User: How does a small protein hold on to a helical surface where greasy side chains lie beside charged ones? The target is the DNA-directed RNA polymerase subunit Rpo6 from Nitrososphaerota, and the binder is a 72-residue minibinder.

Target sequence: MNKEENKEEFKIEVGPSKLTRFERAKIIGSRSLQISLGAPAFIKIPKDINDPIHVAIKELAAGSVPLSIRRAYPNGKSQNIPIEKLL

Starting binder: PYTIEDVKNKIEKLGLKFKYMPVLRLFLVDYDYEEDYKELKSFVKKVIRKGLRVHVIIAFGDGVELIDKLNN

Structure prediction before any mutation:
């Protein structure tokens, strides 16, 4: 295991360089669930907004969602991509 | 009164791809056609006005729209 000795520049090898529309929706759903279960938000939450779904939408718009997505080709090759690389 | 099943059935009748998250009462809907989007949006607004607690995210283009009580 020599992973600590190499700094790999991340390359997107599966799918487009930006989030697809349904990926955005799924990220919002997943992040909303985390927040609803007590995870801290990584944005300043407006005082009018306490709903986890609205918070997750604003987090994604700010580029502050701490999640990765998994993409796979039909041939089974897959890649985990931090969301920040697809914004 | 309306139920979550009514919303699911409407999305299916429109032929739209979706995922439902029960803890959040949230539908994630993939939109292919503008006309279906307006019909779905109108239906969801109606059921929310009639008291159903539900959230619907419609994914279209490179964006999303959330339809719920706060945005309705």
């Amino acid at each position: 295991m020599n992973k600590e000795e190499n700094k790999e520049e991340f390359k997107i090898e599966v799918g487009p360089s930006k989030l697809t529309r349904f990926e955005r929706a799924k990220i919002i759903g997943s992040r909303s669930l985390q927040i609803s279960l007590g995870a801290p938000a990584f944005i300043k939450i407006p005082k009018d907004i306490n709903d986890p779904i609205h918070v997750a939408i604003k987090e994604l718009a700010a580029g502050s969602v701490p999640l990765s997505i998994r993409r796979a080709y039909p041939n089974g090759k897959s890649q985990n991509i931090p969301i920040e690389k697809l914004l | 009164p309306y139920t979550i099943e009514d919303v699911k059935n409407k999305i299916e009748k429109l032929g739209l791809k979706f995922k439902y998250m029960p803890v959040l009462r949230l539908f994630l809907v993939d939109y292919d056609y503008e006309e279906d989007y307006k019909e779905l949006k109108s239906f969801v607004k109606k059921v929310i006005r009639k008291g159903l607690r539900v959230h619907v995210i419609i994914a279209f283009g490179d964006g999303v729209e959330l339809i719920d009580k706060l945005n309705n």

Advisor: It has to cover nonpolar target residues such as F22, L33 and I53 while leaving charged ones, such as R21 and R24, with polar partners or access to water. The binder faces this site with strands and loops. All structures and outcomes here are computed, so each verdict reflects a prediction and not a measurement.

User: Binder L66, on the fourth strand, rests against target I53, H54 and I57. Does L66→S leave affinity intact?

Advisor: No, predicted affinity drops sharply, and no reliable binding arrangement emerges. Serine is small and polar, so it probably leaves that largely nonpolar patch uncovered. The starting design remains the running best.

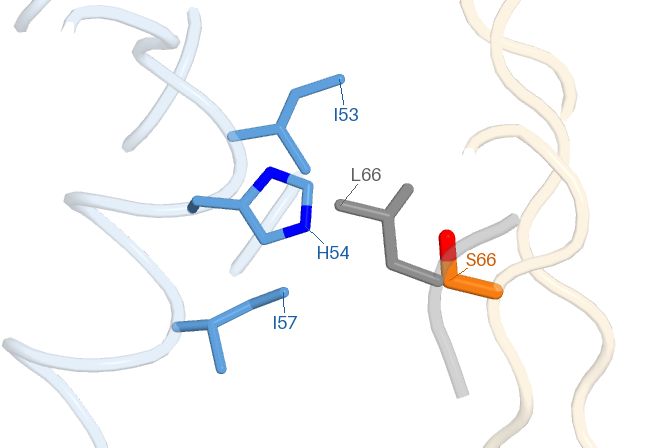
L66→S beside target I53, H54 and I57, with the old side chain gray, the new one orange and target residues blue. Throughout, dashed lines are the polar contacts of just the one model drawn; the text follows the consensus of the predictions, so the two can differ.

User: Binder D30 forms a salt bridge with target R21 and touches F22, binder H55 leans on target I53, and binder G61 grazes R21. Tell me if combining D30→N, H55→K and G61→E compromises binding.

Advisor: Yes, predicted binding is compromised, and the swaps are dropped. N30 keeps F22 but loses the salt bridge, K55 only brushes target D51 and I53, and binder L70 leaves target H54. Binder E61 and F60 gain backbone hydrogen bonds to target R24. The lost charge pair is a plausible cause, though this step cannot isolate it.

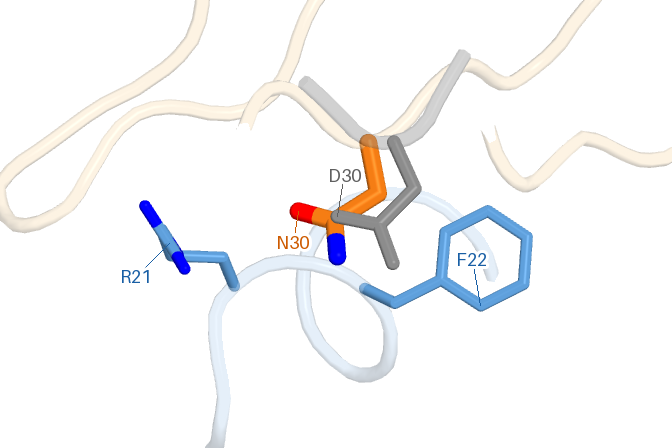
D30→N beside target R21 and F22.

User: Binder L24 sits in a loop against target S32 and L33. Does L24→G compromise recognition of the target?

Advisor: Yes, modelled recognition is severely compromised, and the binder's placement becomes uncertain. Glycine removes the packing side chain and may also loosen the loop. L24 stays.

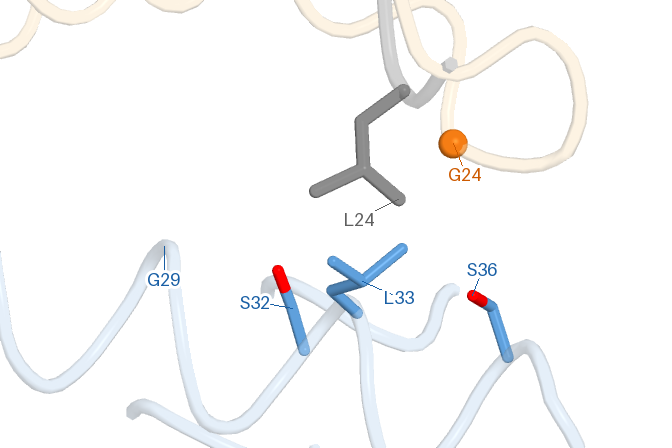
L24→G with target G29, S32, L33 and S36.

User: In the binder, D30 pairs with target R21, L66 covers the patch around target I53, and N71 hydrogen-bonds to target H54. Categorise D30→E, L66→D and N71→Q together: affinity-enhancing, affinity-reducing or affinity-neutral.

Advisor: Strongly affinity-reducing in the prediction, with no dependable complex, so none is kept. Burying aspartate against isoleucines is probably costly, in line with the serine result, but the other swaps may contribute.

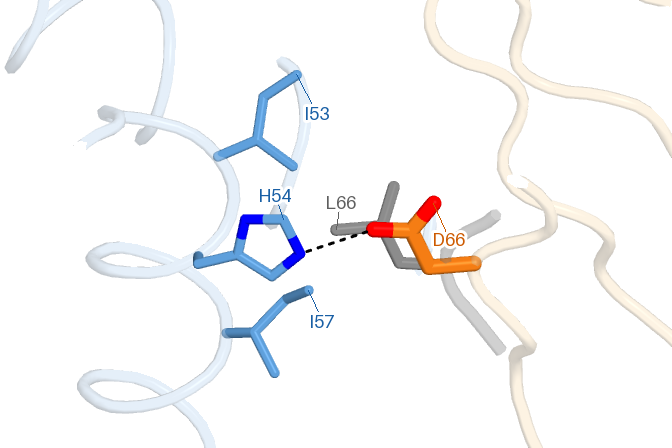
L66→D facing target I53, H54 and I57.

User: On the second strand, binder L28 nestles among target F22, A25 and K26. Does L28→F leave affinity intact?

Advisor: No, computed affinity falls steeply, and the binder finds no convincing position. Phenylalanine is still hydrophobic, which suggests a problem of shape: its rigid ring may not fit so close to the helix. L28 stays.

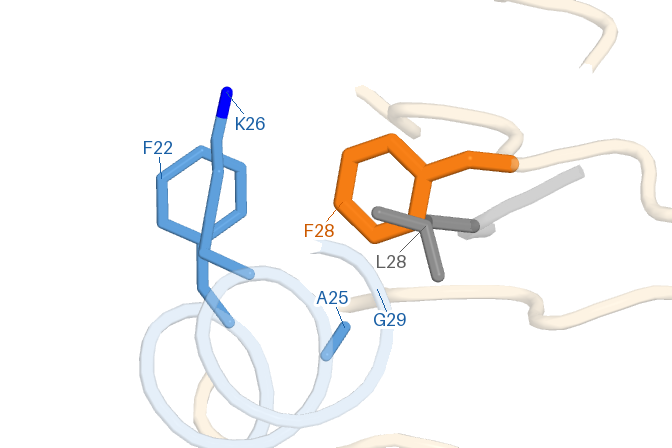
L28→F among target F22, A25, K26 and G29.

User: Binder L28 and L66 occupy the patches around target F22 and I53, while binder Y31 makes a backbone hydrogen bond to target R21. Tell me if L28→V, Y31→W and L66→M together compromise binding.

Advisor: Yes, binding is predicted to be far weaker, with no trustworthy arrangement, and the set is discarded. Each swap preserves broad chemical character, so exact shape may matter, but the blame cannot be assigned to any one.

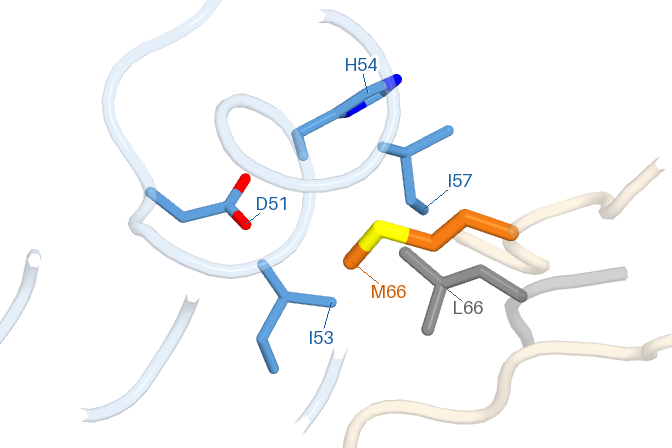
L66→M near target D51, I53, H54 and I57.

User: Binder K17, in a loop, lies against target F22. Does K17→Y compromise recognition?

Advisor: Yes, predicted recognition suffers badly, and the new contacts cannot be read with confidence. Lysine's flexible carbon chain can lie along an aromatic ring in a way that tyrosine perhaps cannot match here. K17 stays.

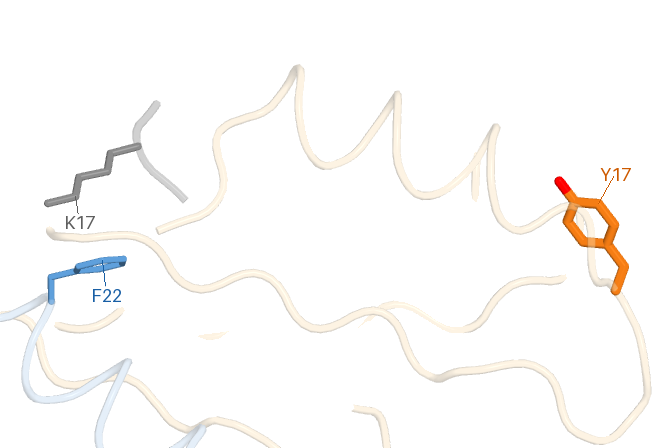
K17→Y near target F22, with the variant laid onto the earlier design's pose.

User: Binder H55, on the third strand, touches target I53. Is H55→K alone affinity-enhancing, affinity-reducing or affinity-neutral?

Advisor: About affinity-neutral, as modelled, so the running best is unchanged. Lysine still meets I53, probably through its carbon chain, although binder L70 loses target H54. This suggests that the earlier setback involving H55→K owes more to D30→N, G61→E or the combination.

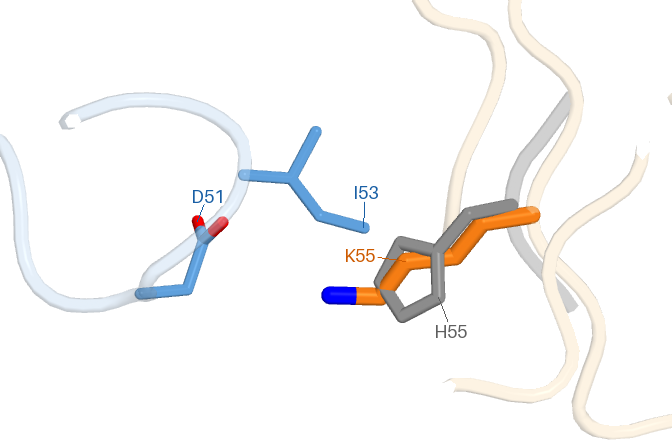
H55→K beside target D51 and I53.

User: Binder F18, on the first strand, only skims target F22. Does F18→R leave affinity intact?

Advisor: No, expected affinity drops greatly, and no well-defined complex appears. Such a marginal contact does not explain the loss. The ring may support the binder's own fold, a role that a charged arginine would fill poorly. F18 stays.

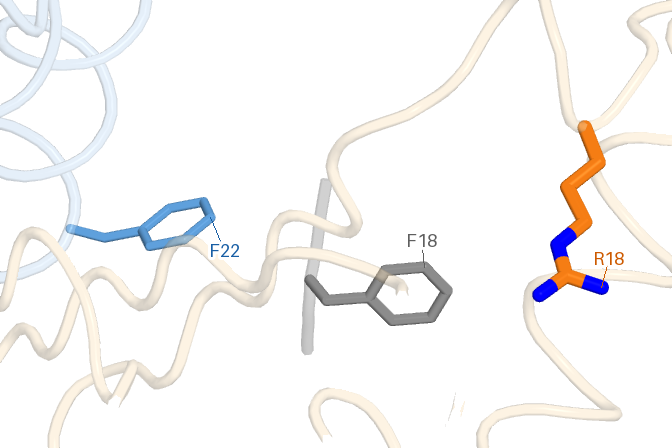
F18→R near target F22, with the variant superimposed on the earlier design's pose.

User: Back at binder L66, which covers target I53, H54 and I57, tell me if L66→A compromises binding.

Advisor: Yes, predicted binding is heavily compromised, and the docking is unresolved. Both nonpolar alanine and polar serine fare badly, so avoiding polarity seems insufficient: the position probably needs leucine's reach as well. L66 stays.

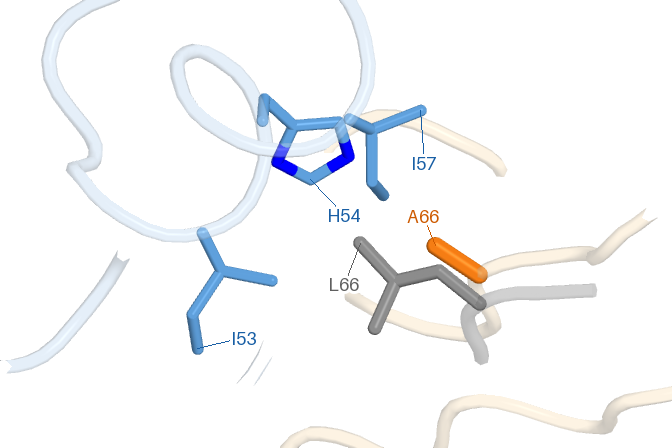
L66→A opposite target I53, H54 and I57.

User: Binder V64, on the fourth strand, contacts target I28. Does V64→Y compromise recognition?

Advisor: No, modelled recognition is essentially unaffected. Tyrosine keeps I28 and reaches target R24 and I57, while binder D68 gains a hydrogen bond to target H54. There seems to be room for a ring, but the extra contact brings no clear benefit, and the running best keeps valine.

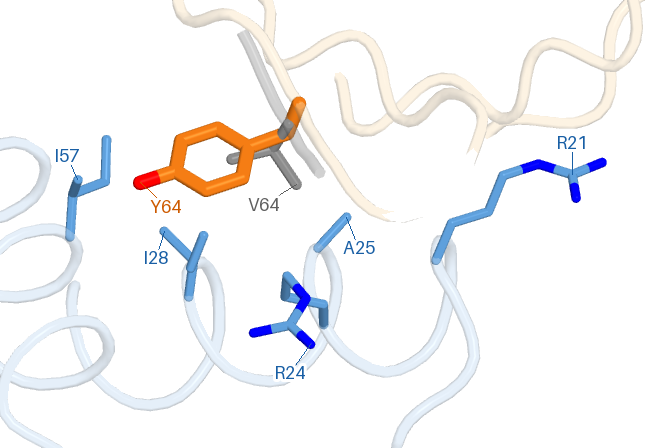
V64→Y with target R21, R24, A25, I28 and I57.

User: Binder L70, in the terminal loop, rests on target H54. Categorise the effect of L70→Y on affinity: enhancing, reducing or neutral.

Advisor: Affinity-enhancing by prediction, and this variant becomes the running best. Tyrosine lies against both H54 and D51 of the target, and binder D68 gains a hydrogen bond to H54. The flat ring and its hydroxyl may suit this partly polar edge better than leucine does.

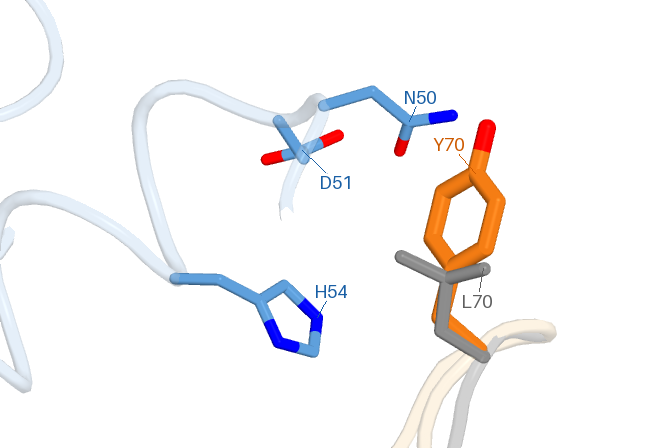
L70→Y beside target N50, D51 and H54.

User: The binder's own I57, on the third strand, meets target A25 and I28. Does I57→W leave affinity intact?

Advisor: No, predicted affinity falls far below that of the running best, with no credible placement. Tryptophan is probably too bulky for the space between strand and helix, and the swap is dropped.

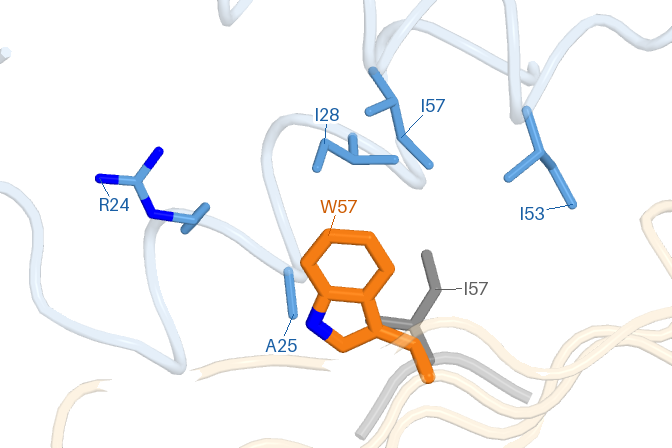
Binder I57→W among target R24, A25, I28, I53 and I57.

User: In the running best, binder I57 touches target A25 and I28, binder V64 now touches A25, and binder D68 rests on and hydrogen-bonds to target H54. Tell me if I57→L, V64→N and D68→T together compromise binding.

Advisor: They don't; they strengthen predicted binding, and all three join Y70 in the running best. L57 keeps the same partners, N64 hydrogen-bonds to target R24, and T68 hardly reaches H54. Binder G61 and G63 gain backbone hydrogen bonds to R24, while binder L28 loses target F22. Better polar pairing around R24 may explain the gain, but no single swap can take the credit.

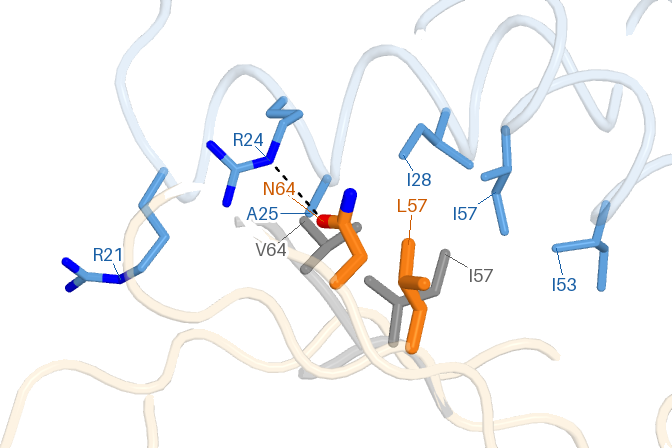
Binder I57→L and V64→N with target R21, R24, A25, I28, I53 and I57.

User: Binder L24 still lies against target S32 and L33. Does L24→K compromise recognition?

Advisor: Yes, computed recognition is compromised, so leucine stays. Lysine keeps both partners, reaches target I53 and hydrogen-bonds to target S36, while binder N64 adds packing against target R24. These contacts do not explain the decline. Partly stripping water from lysine's charge may cost more than they repay.

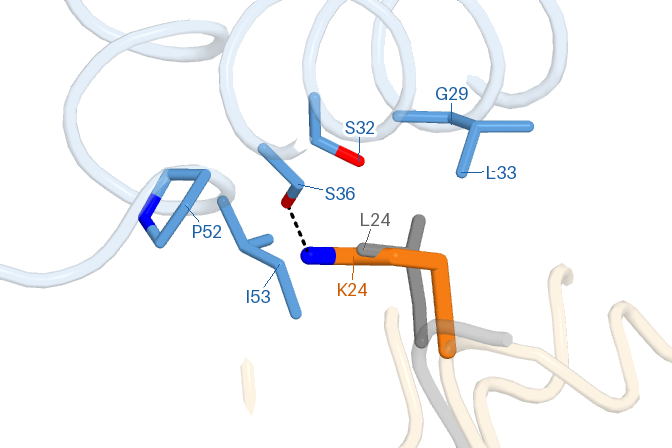
L24→K among target G29, S32, L33, S36, P52 and I53.

User: Binder Y31, on the second strand, has a backbone hydrogen bond to target R21. Categorise Y31→V: affinity-enhancing, affinity-reducing or affinity-neutral.

Advisor: Affinity-enhancing, as predicted, and V31 enters the running best. The backbone bond persists. Binder A59 gains its own backbone hydrogen bond to R21, and it and binder L28 regain target F22, while binder G61 and G63 lose their bonds to target R24. Valine favors strands, so it may help indirectly by adjusting how the sheet sits.

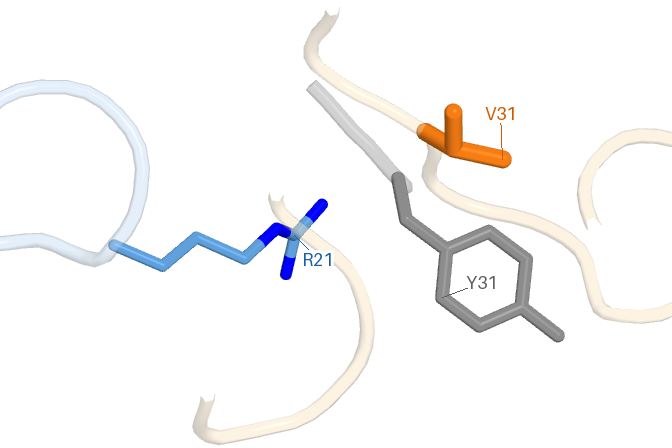
Y31→V next to target R21.

User: Binder A59 sits against target R21 and F22, with that backbone bond to R21. Binder F60 brushes R21, and binder Y70 rests on target H54. Do A59→L, F60→V and Y70→E together leave affinity intact?

Advisor: No, predicted affinity drops sharply, and the set is rejected. L59 touches target R21 and A25 but loses F22 and the backbone bond, V60 still only brushes R21, and E70 has no lasting partner. Binder K17 and L28 lose F22, and L28 also loses target K26, though binder G63 regains its bond to target R24. The larger residue at 59 may lever the sheet away, and glutamate may be repelled by target D51, but the effects cannot be separated.

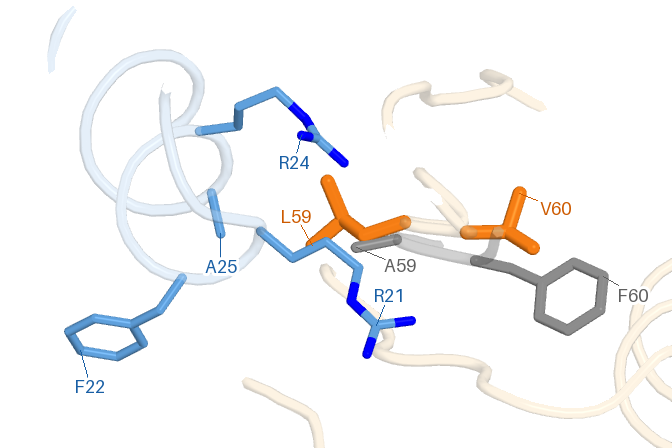
A59→L and F60→V with target R21, F22, R24 and A25.

User: Which design is best overall?

Advisor: The one carrying Y31→V, I57→L, V64→N, D68→T and L70→Y. Its predicted binding is far better than that of the start, and its interface is modelled with confidence.

Final binder: PYTIEDVKNKIEKLGLKFKYMPVLRLFLVDVDYEEDYKELKSFVKKVIRKGLRVHVLIAFGDGNELITKYNN

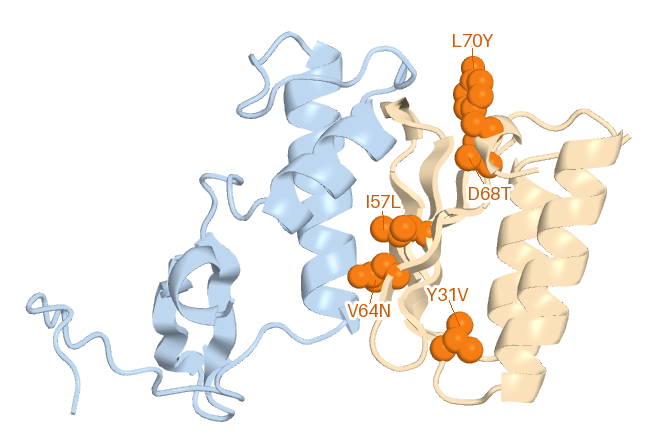
The whole final complex, with the target pale blue, the binder pale orange and side chains that differ from the start as orange spheres.

User: What does this target want from a binder?

Advisor: The predictions favor medium-sized aliphatic side chains across the nonpolar face: binder L24 on target S32 and L33, binder L28 on target F22, A25 and K26, binder L57 on target A25 and I28, and binder L66 on target I53, H54 and I57. Binder M21, V23 and L26 extend that surface, though no swap tests them.

Around it, they favor polar partners for the target's arginines. Binder D30 and D32 form salt bridges with R21, binder N64 hydrogen-bonds to R24, and backbone bonds engage both arginines, although no step isolates these contributions. Single swaps support tyrosine at binder position 70, valine at 31, and keeping K17 and F18. Positions 55 and 64 look more tolerant.

They disfavor shrinking or charging binder L24 and L66, and placing large rings at 28 or 57. With less certainty, because the evidence comes from combined swaps, they also favor keeping the acid at binder position 30 and a small side chain at 59.